Designing a nanobody against a bacterial PIN-family toxin

The target is a bacterial protein annotated as the putative toxin component of a toxin-antitoxin system, from the PIN family. The binder is a nanobody of 120 residues.

Target sequence: MKIVLDTNVLISSILIEGSITDIALTKAEKYHDILCSDKIYGELVKALMLPKFDKYISRYRRKKFMESFENRATFVKVEEVINACRDPKDNMFLELAVSAKADLIITGDKDLLELNPFRGTQIISPKEFIEQI

Starting nanobody: QVQLQESGGGLVQAGGSLRLSCAASGSVSEILSAGWYRQAPGKQRELVAHSGILGGLKYADSVKGRFTISRDNAKNTVYLQMNSLKPEDTAVYYCNAKVYLSDGYSRHYWGQGTQVTVSS

In silico complex, binder last:
């Protein structure tokens, strides 16, 4: 399946080994096609390198995570403009999903989850992904 | 169809320099990331240099300060400038690139390799 991961799911996955988001990311990497866009990747790198994470995860481990993700993800040029989210920063996940005809968006964000389904893309939680996919 | 073609290899004396080029052709709209790898006889292929999607650079410890990776996105070409070459740099050098295809999706490709031989 073609999968879009919310940046918060990605960040959460490296904060706590064995967490729901870590398990979801591992499953997505092993069995599915993880999609990304230039915009999502840029925001992920910016968010992950924030000083607030220095006390939880070393810069070295964060850089290695980003290198691995960059290598494994399929990048897609986004051609859609979508204005559906309460937080405009979240529109990029919908834009990628529609542009790529993604099967899933995996997010814990209730505002995104409430848009399920969005133009043939299912929007589900990490827990639902682990249990049902 | 996409092809990566390396060039610029050859025989050089220790202490010399070479510049490798890797040109992407075919249904390529742009290069997202690229790297140079090398394989000496009887050894595993190893990363030499990598230029990431956001321009981050990574080098093997054995080549730091001597090798420089660069890109010319207008020409869909990746370069490896190799200075102060040593006999242990002798290997087949391979280009790997993640490129956007004309359909808007990215894919990894490998070149066929170019021989670099450094004589003492």
């Amino acid at each position: 399946m073609k999968i879009v991961l919310d940046t918060n799911v990605l960040i959460s996955s490296i904060l706590i080994e064995g967490s729901i988001t870590d398990i979801a990311l591992t499953k997505a990497e092993k069995y599915h096609d993880i999609l990304c866009s230039d915009k999502i990747y840029g925001e992920l790198v910016k968010a992950l390198m924030l000083p607030k994470f220095d006390k939880y995860i070393s810069r070295y481990r964060r850089k290695k995570f980003m290198e691995s993700f960059e290598n494994r993800a399929t990048f897609v040029k986004v051609e859609e403009v979508i204005n559906a989210c309460r937080d405009p920063k979240d529109n990029m996940f919908l834009e990628l999903a529609v542009s790529a005809k993604a099967d899933l968006i995996i997010t814990g964000d209730k505002d995104l989850l409430e848009l399920n389904p969005f133009r043939g893309t299912q929007i589900i939680s990490p827990k639902e992904f682990i249990e049902q996919i | 169809q996409v092809q990566l073609q390396e060039s610029g290899g050859g025989l050089v004396q220790a202490g010399g320099s070479l510049r490798l080029s890797c040109a992407a052709s075919g249904s390529v709209s742009e290069i997202l990331s690229a790297g140079w790898y090398r394989q000496a006889p009887g050894k595993q292929r190893e990363l030499v240099a990598h230029s990431g999607i956001l321009g981050g650079l990574k080098y093997a410890d054995s080549v730091k300060g001597r090798f420089t990776i660069s890109r010319d996105n207008a020409k869909n070409t990746v370069y490896l400038q190799m200075n102060s070459l040593k006999p242990e740099d002798t290997a087949v050098y391979y280009c790997n690139a993640k490129v956007y295809l004309s359909d808007g999706y990215s894919r990894h490709y490998w070149g066929q390799g170019t021989q670099v031989t450094v004589s003492s």

The site combines a helical surface on the target (D38, Y41, G42, K64, E67, E70, N71 and R72) with a loop running from A73 to K77. Residues are numbered sequentially along each chain, without an antibody numbering scheme. All structures and binding effects here are computed, and none is measured. Each mutant is built from, and compared with, the parent, meaning the best design so far.

1. Y105F removes the hydroxyl from a CDR3 tyrosine that rests against target V76 and A100 and hydrogen bonds to the backbone of A100. The substitution appears beneficial to predicted binding. F105 gives up the hydrogen bond, keeps both packing partners and adds target T74, which suggests that this patch values nonpolar contact over the polar bond. The mutant becomes the parent.

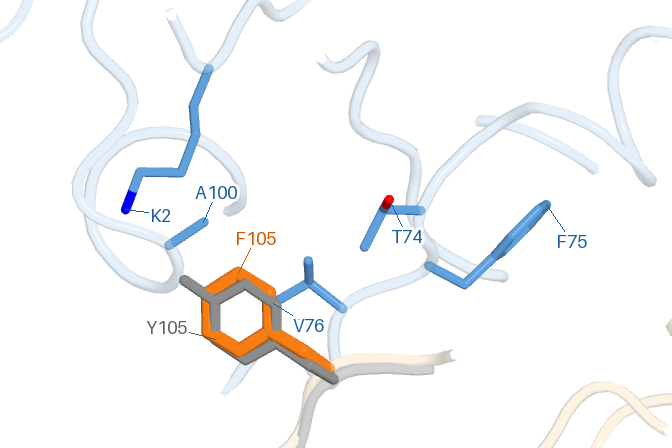
Y105F near target T74, V76 and A100, with the old side chain in gray, the new one in orange and target residues in blue. The close-ups each come from a single predicted structure, whose polar contacts are dashed; the text counts only contacts that most of the models share.

2. S106D alters a CDR3 serine that lies against target F75 and hydrogen bonds to its backbone through both main chain and side chain. In the model, it appears to impair binding severely. No reliable pose emerges, so the new contacts are unknown. Aspartate is larger, charged and unable to donate the hydroxyl's hydrogen bond, any of which could matter so close to the target backbone. The parent stays.

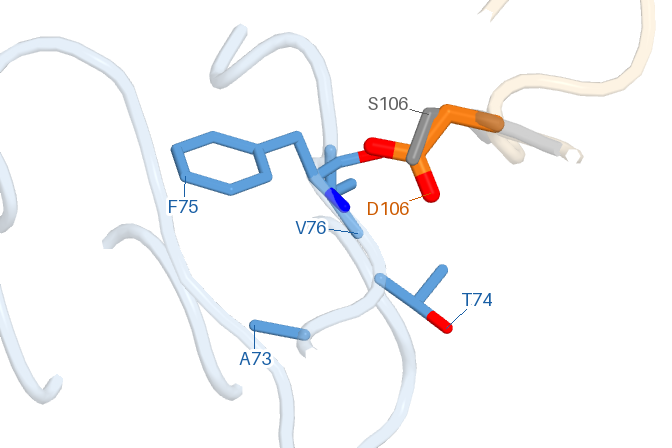
S106D laid onto the parent's pose, beside target A73 through V76.

3. E30S+S33T changes two CDR1 residues: E30 packs and forms a salt bridge with target K77, while S33 only grazes target E70. The pair probably improves binding, by the prediction. S30 hardly reaches K77, but T33 now packs against E70, and binder H50 gains a hydrogen bond to that same glutamate. A better fit around E70 may outweigh the lost salt bridge, though the two substitutions cannot be judged separately. Both are carried forward.

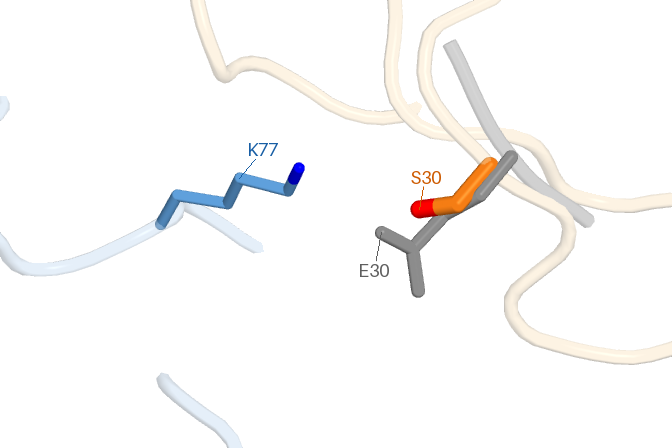
E30S next to target K77.

4. S29D+H108N replaces a CDR1 serine that hydrogen bonds to target K77 and a CDR3 histidine that bonds to both the side chain and backbone of target N71. Predicted engagement of the target intensifies. D29 forms a salt bridge with K77, and N108 keeps only the backbone bond to N71. Binder K98 loses its bond to the E70 backbone and gains packing against N71 and F75. The restored charge pair and the repacked lysine are both plausible contributors, and this mutant is the new parent.

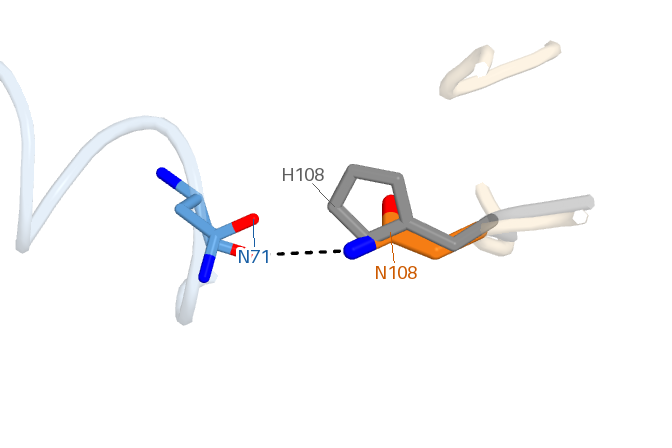
H108N next to target N71.

5. G52K+S106R puts long, positive side chains in place of a CDR2 glycine that just brushes target E70 and the serine bonded to target F75. Should the binder carry both, its affinity is expected to fall sharply. The model finds no convincing placement for the nanobody. Lysine might seem a natural partner for E70, but both positions may lack room for such long side chains. Neither substitution is kept.

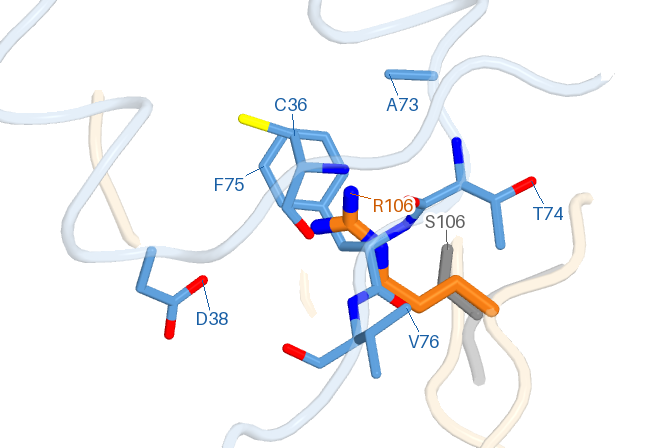
S106R laid onto the parent's pose, near target C36, D38 and A73 through V76.

6. S30I+T33G revisits CDR1, where S30 makes slight contact with target K77 and T33 packs against target E70. The computed verdict is a large setback, with no dependable pose. Glycine removes the side chain that met E70 and may loosen the loop, while isoleucine brings a greasy group close to a charged lysine. Either could be responsible, and the parent is unchanged.

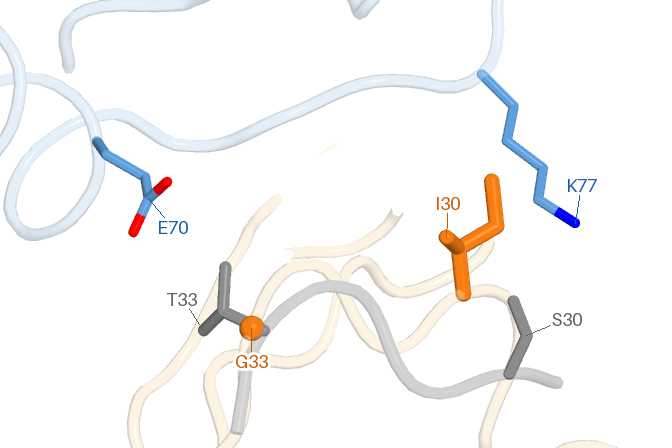
S30I+T33G laid onto the parent's pose, with target E70 and K77.

7. L32T+Y100N swaps two large binder side chains for small polar ones. L32 in CDR1 touches target F75, and Y100 in CDR3 covers F75, V76 and K77 while hydrogen bonding to target D38. The combination appears highly detrimental to modelled binding. The pose is too uncertain to read contacts from, but stripping two nonpolar partners from F75 at once is a likely cause. The pair is dropped.

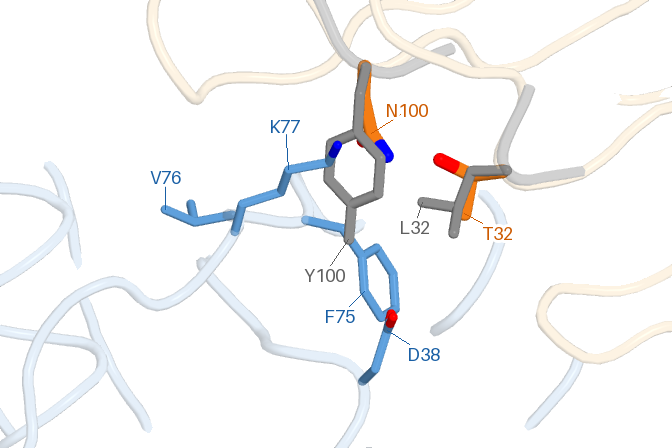
L32T+Y100N laid onto the parent's pose, around target D38, F75, V76 and K77.

8. F105Y returns the hydroxyl to the CDR3 ring that packs against target T74, V76 and A100. This appears to impair predicted binding. The hydrogen bond to the A100 backbone comes back and the T74 contact disappears, mirroring the first mutant. The bond evidently does not repay the lost packing or the cost of taking a hydroxyl out of water. The parent keeps F105.

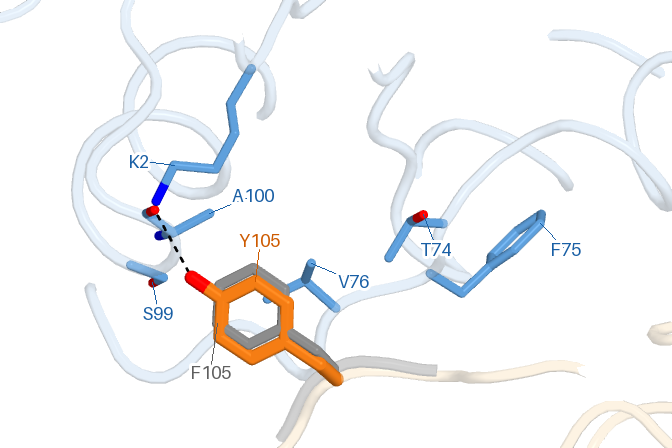
F105Y near target T74, V76, S99 and A100.

9. Y100W+N108Y enlarges two CDR3 residues. Y100 bonds to target D38 and lies over F75 through K77, and N108 bonds to the backbone of target N71. According to the model, the pair probably impairs binding, and by a wide margin. W100 keeps the packing but loses the D38 bond, and Y108 switches to the side chain of N71. Binder K98 regains its bond to the E70 backbone, while binder L54 leaves target G42. These modest shifts do not fully explain so large a drop, though the extra bulk may disturb the fit. Both are discarded.

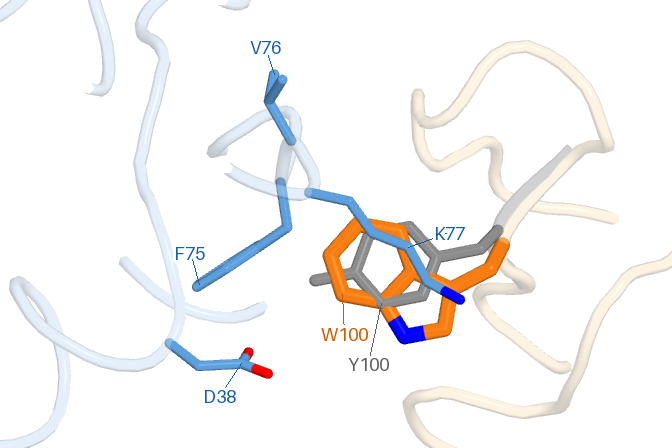
Y100W beside target D38, F75, V76 and K77.

10. S102D adds a negative charge at a CDR3 position that has no lasting contact with the target. Modelled engagement persists essentially unchanged. D102 finds no steady partner either, so the charge presumably sits in solvent. The parent retains its serine.

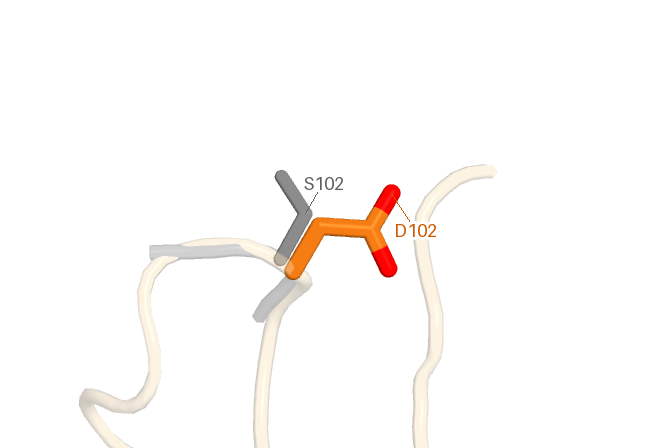
S102D, with no target residue close enough to be drawn.

11. N108K lengthens the CDR3 residue that bonds to the backbone of target N71 and makes it positive. Should the binder carry it, its affinity is predicted to fall. K108 bonds to the N71 side chain instead, and binder K98 goes back to the E70 backbone, giving up its packing on N71 and F75. That reverses the shift seen in mutant 4 and suggests that position 108 acts partly by influencing where K98 sits. N108 stays.

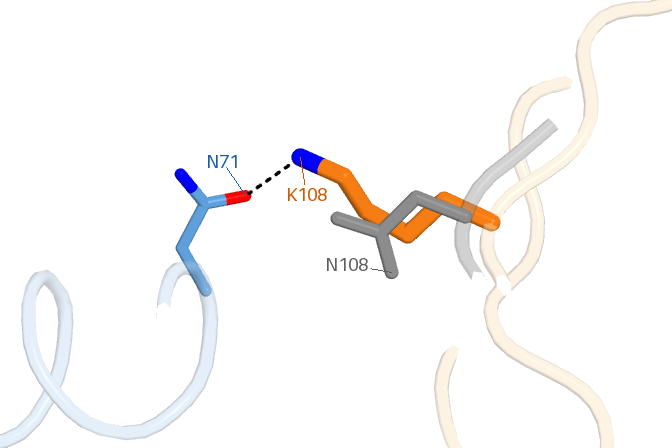
N108K next to target N71.

12. L54F+F105T changes a CDR2 leucine that sits on target Y41, G42 and V45, along with the CDR3 phenylalanine on target T74, V76 and A100. In summary, the prediction is a major setback. F54 holds on to Y41 and G42 but loses V45, and T105 manages only a faint touch on F75. A rigid ring may fit the helix poorly, or threonine may be too small and polar for its patch. The parent stands.

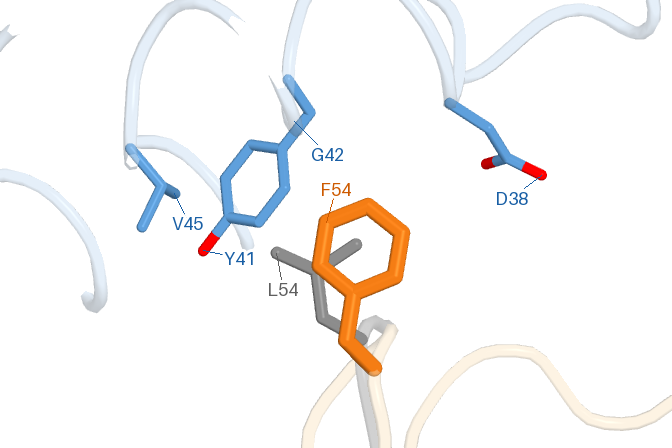
L54F against target D38, Y41, G42 and V45.

13. S30K+S106N replaces the CDR1 serine at the edge of target K77 and the CDR3 serine bonded to target F75. The pair appears strongly detrimental to computed binding and yields no trustworthy pose. K30 could repel K77, and asparagine, although neutral and able to donate hydrogen bonds, may be too large for position 106. Neither is retained.

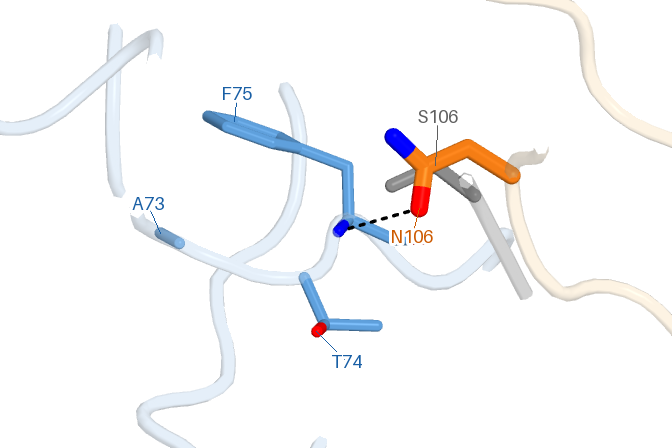
S106N beside target A73, T74 and F75.

14. S106R, now on its own, replaces the serine that pairs with the backbone of target F75. It appears to impair predicted binding greatly, again leaving no reliable pose. Arginine alone is therefore enough to account for mutant 5, which leaves the effect of G52K unknown. With negative and positive replacements both faring badly, size or loss of the hydroxyl is a likelier explanation than the sign of the charge. S106 remains.

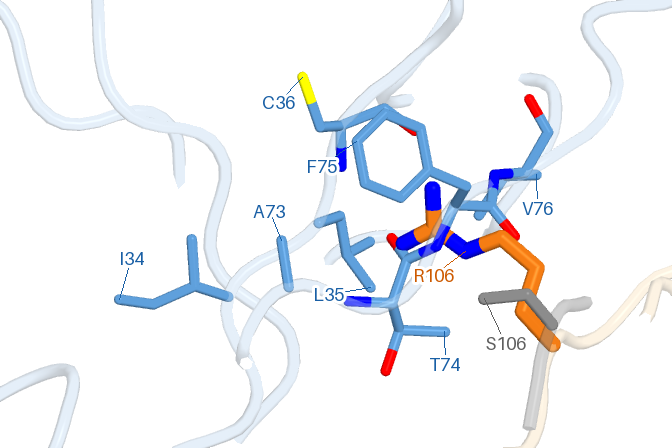
S106R laid onto the parent's pose, near target I34 through C36 and A73 through V76.

15. L32A+F105I trims two nonpolar binder residues, L32 on target F75 and F105 on target T74, V76 and A100. The pair probably improves binding, as modelled. A32 has no steady contact, and I105 only skims T74, F75 and V76. Elsewhere, binder S30 gains a hydrogen bond to K77, and I53 and L54 both pack against target D38. Binder L54 loses V45, K98 loses F75, and Y100 loses its bond to D38. The local contacts do not explain the gain, but smaller side chains may let the whole nanobody settle differently. Both substitutions pass into the parent.

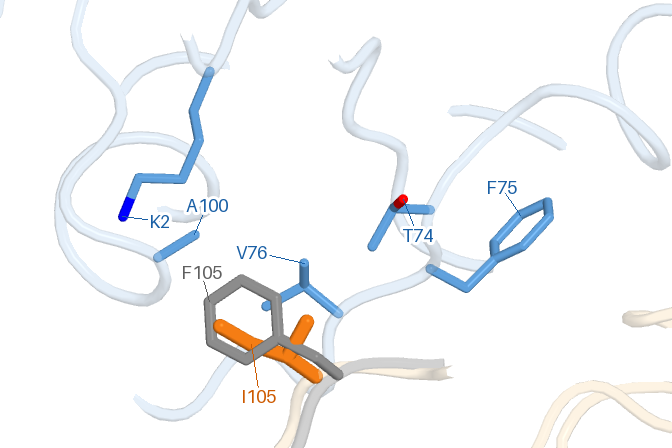
F105I near target T74, F75, V76 and A100.

16. H50F+I53D alters two CDR2 residues. H50 hydrogen bonds to target E70, and I53 packs among target D38, Y41, E70 and F75 while bonding to E70 through its backbone. Predicted engagement wanes drastically, and no credible pose remains. Phenylalanine cannot supply the histidine's hydrogen bond, and aspartate would put a negative charge between two acidic residues, so both may contribute. The parent is kept.

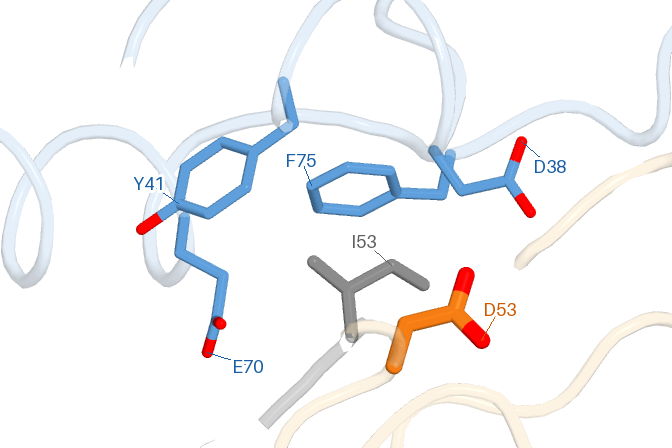
I53D laid onto the parent's pose, among target D38, Y41, E70 and F75.

The best design overall is mutant 15, which differs from the starting nanobody by S29D+E30S+L32A+S33T+Y105I+H108N. It is predicted to bind far better than the start, and its interface is modelled with confidence.

Final nanobody: QVQLQESGGGLVQAGGSLRLSCAASGSVDSIATAGWYRQAPGKQRELVAHSGILGGLKYADSVKGRFTISRDNAKNTVYLQMNSLKPEDTAVYYCNAKVYLSDGISRNYWGQGTQVTVSS

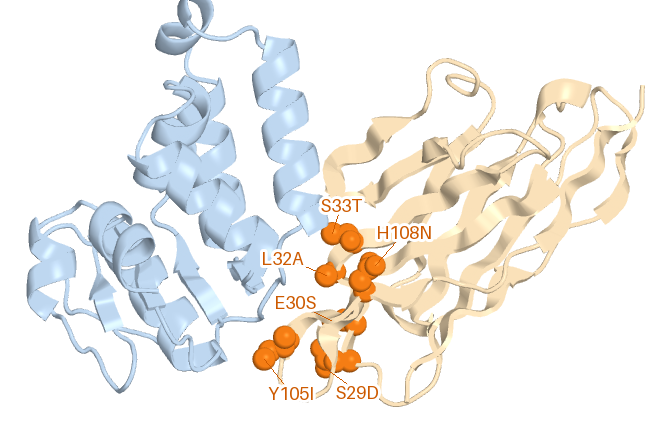
The final complex, with the target in pale blue, the binder in pale orange and the side chains that differ from the start as orange spheres.

The predictions favor a binder that follows the target loop closely. Binder G104 and S106 pair with the backbones of K77 and F75, and position 106 does best as serine, since every mutant replacing it loses a reliable pose. Binder Y100 lies across F75 through K77, and K98 bonds to the backbones of N71 and A73. Position 105 favors a nonpolar side chain: phenylalanine beats tyrosine, and isoleucine does well when accompanied by A32. Position 108 prefers asparagine to lysine.

On the helices, the favored design sets aliphatic I53 and L54 against target D38 and Y41, surrounds target E70 with T33, H50 and I53, and pairs K58 with target E67, despite the like charge of target K64 nearby. In CDR1, acidic D29 and small, polar S30 meet target K77.

The clearest things to avoid are larger or charged residues at binder position 106, tyrosine at 105 and lysine at 108. The predictions also disfavor mutants with bulk at 30 or 52, glycine at 33, aspartate at 53, phenylalanine at 50 or 54, threonine at 32 or 105, tyrosine at 108, or a replacement for Y100, but each of those appears only in a pair and may not be the cause.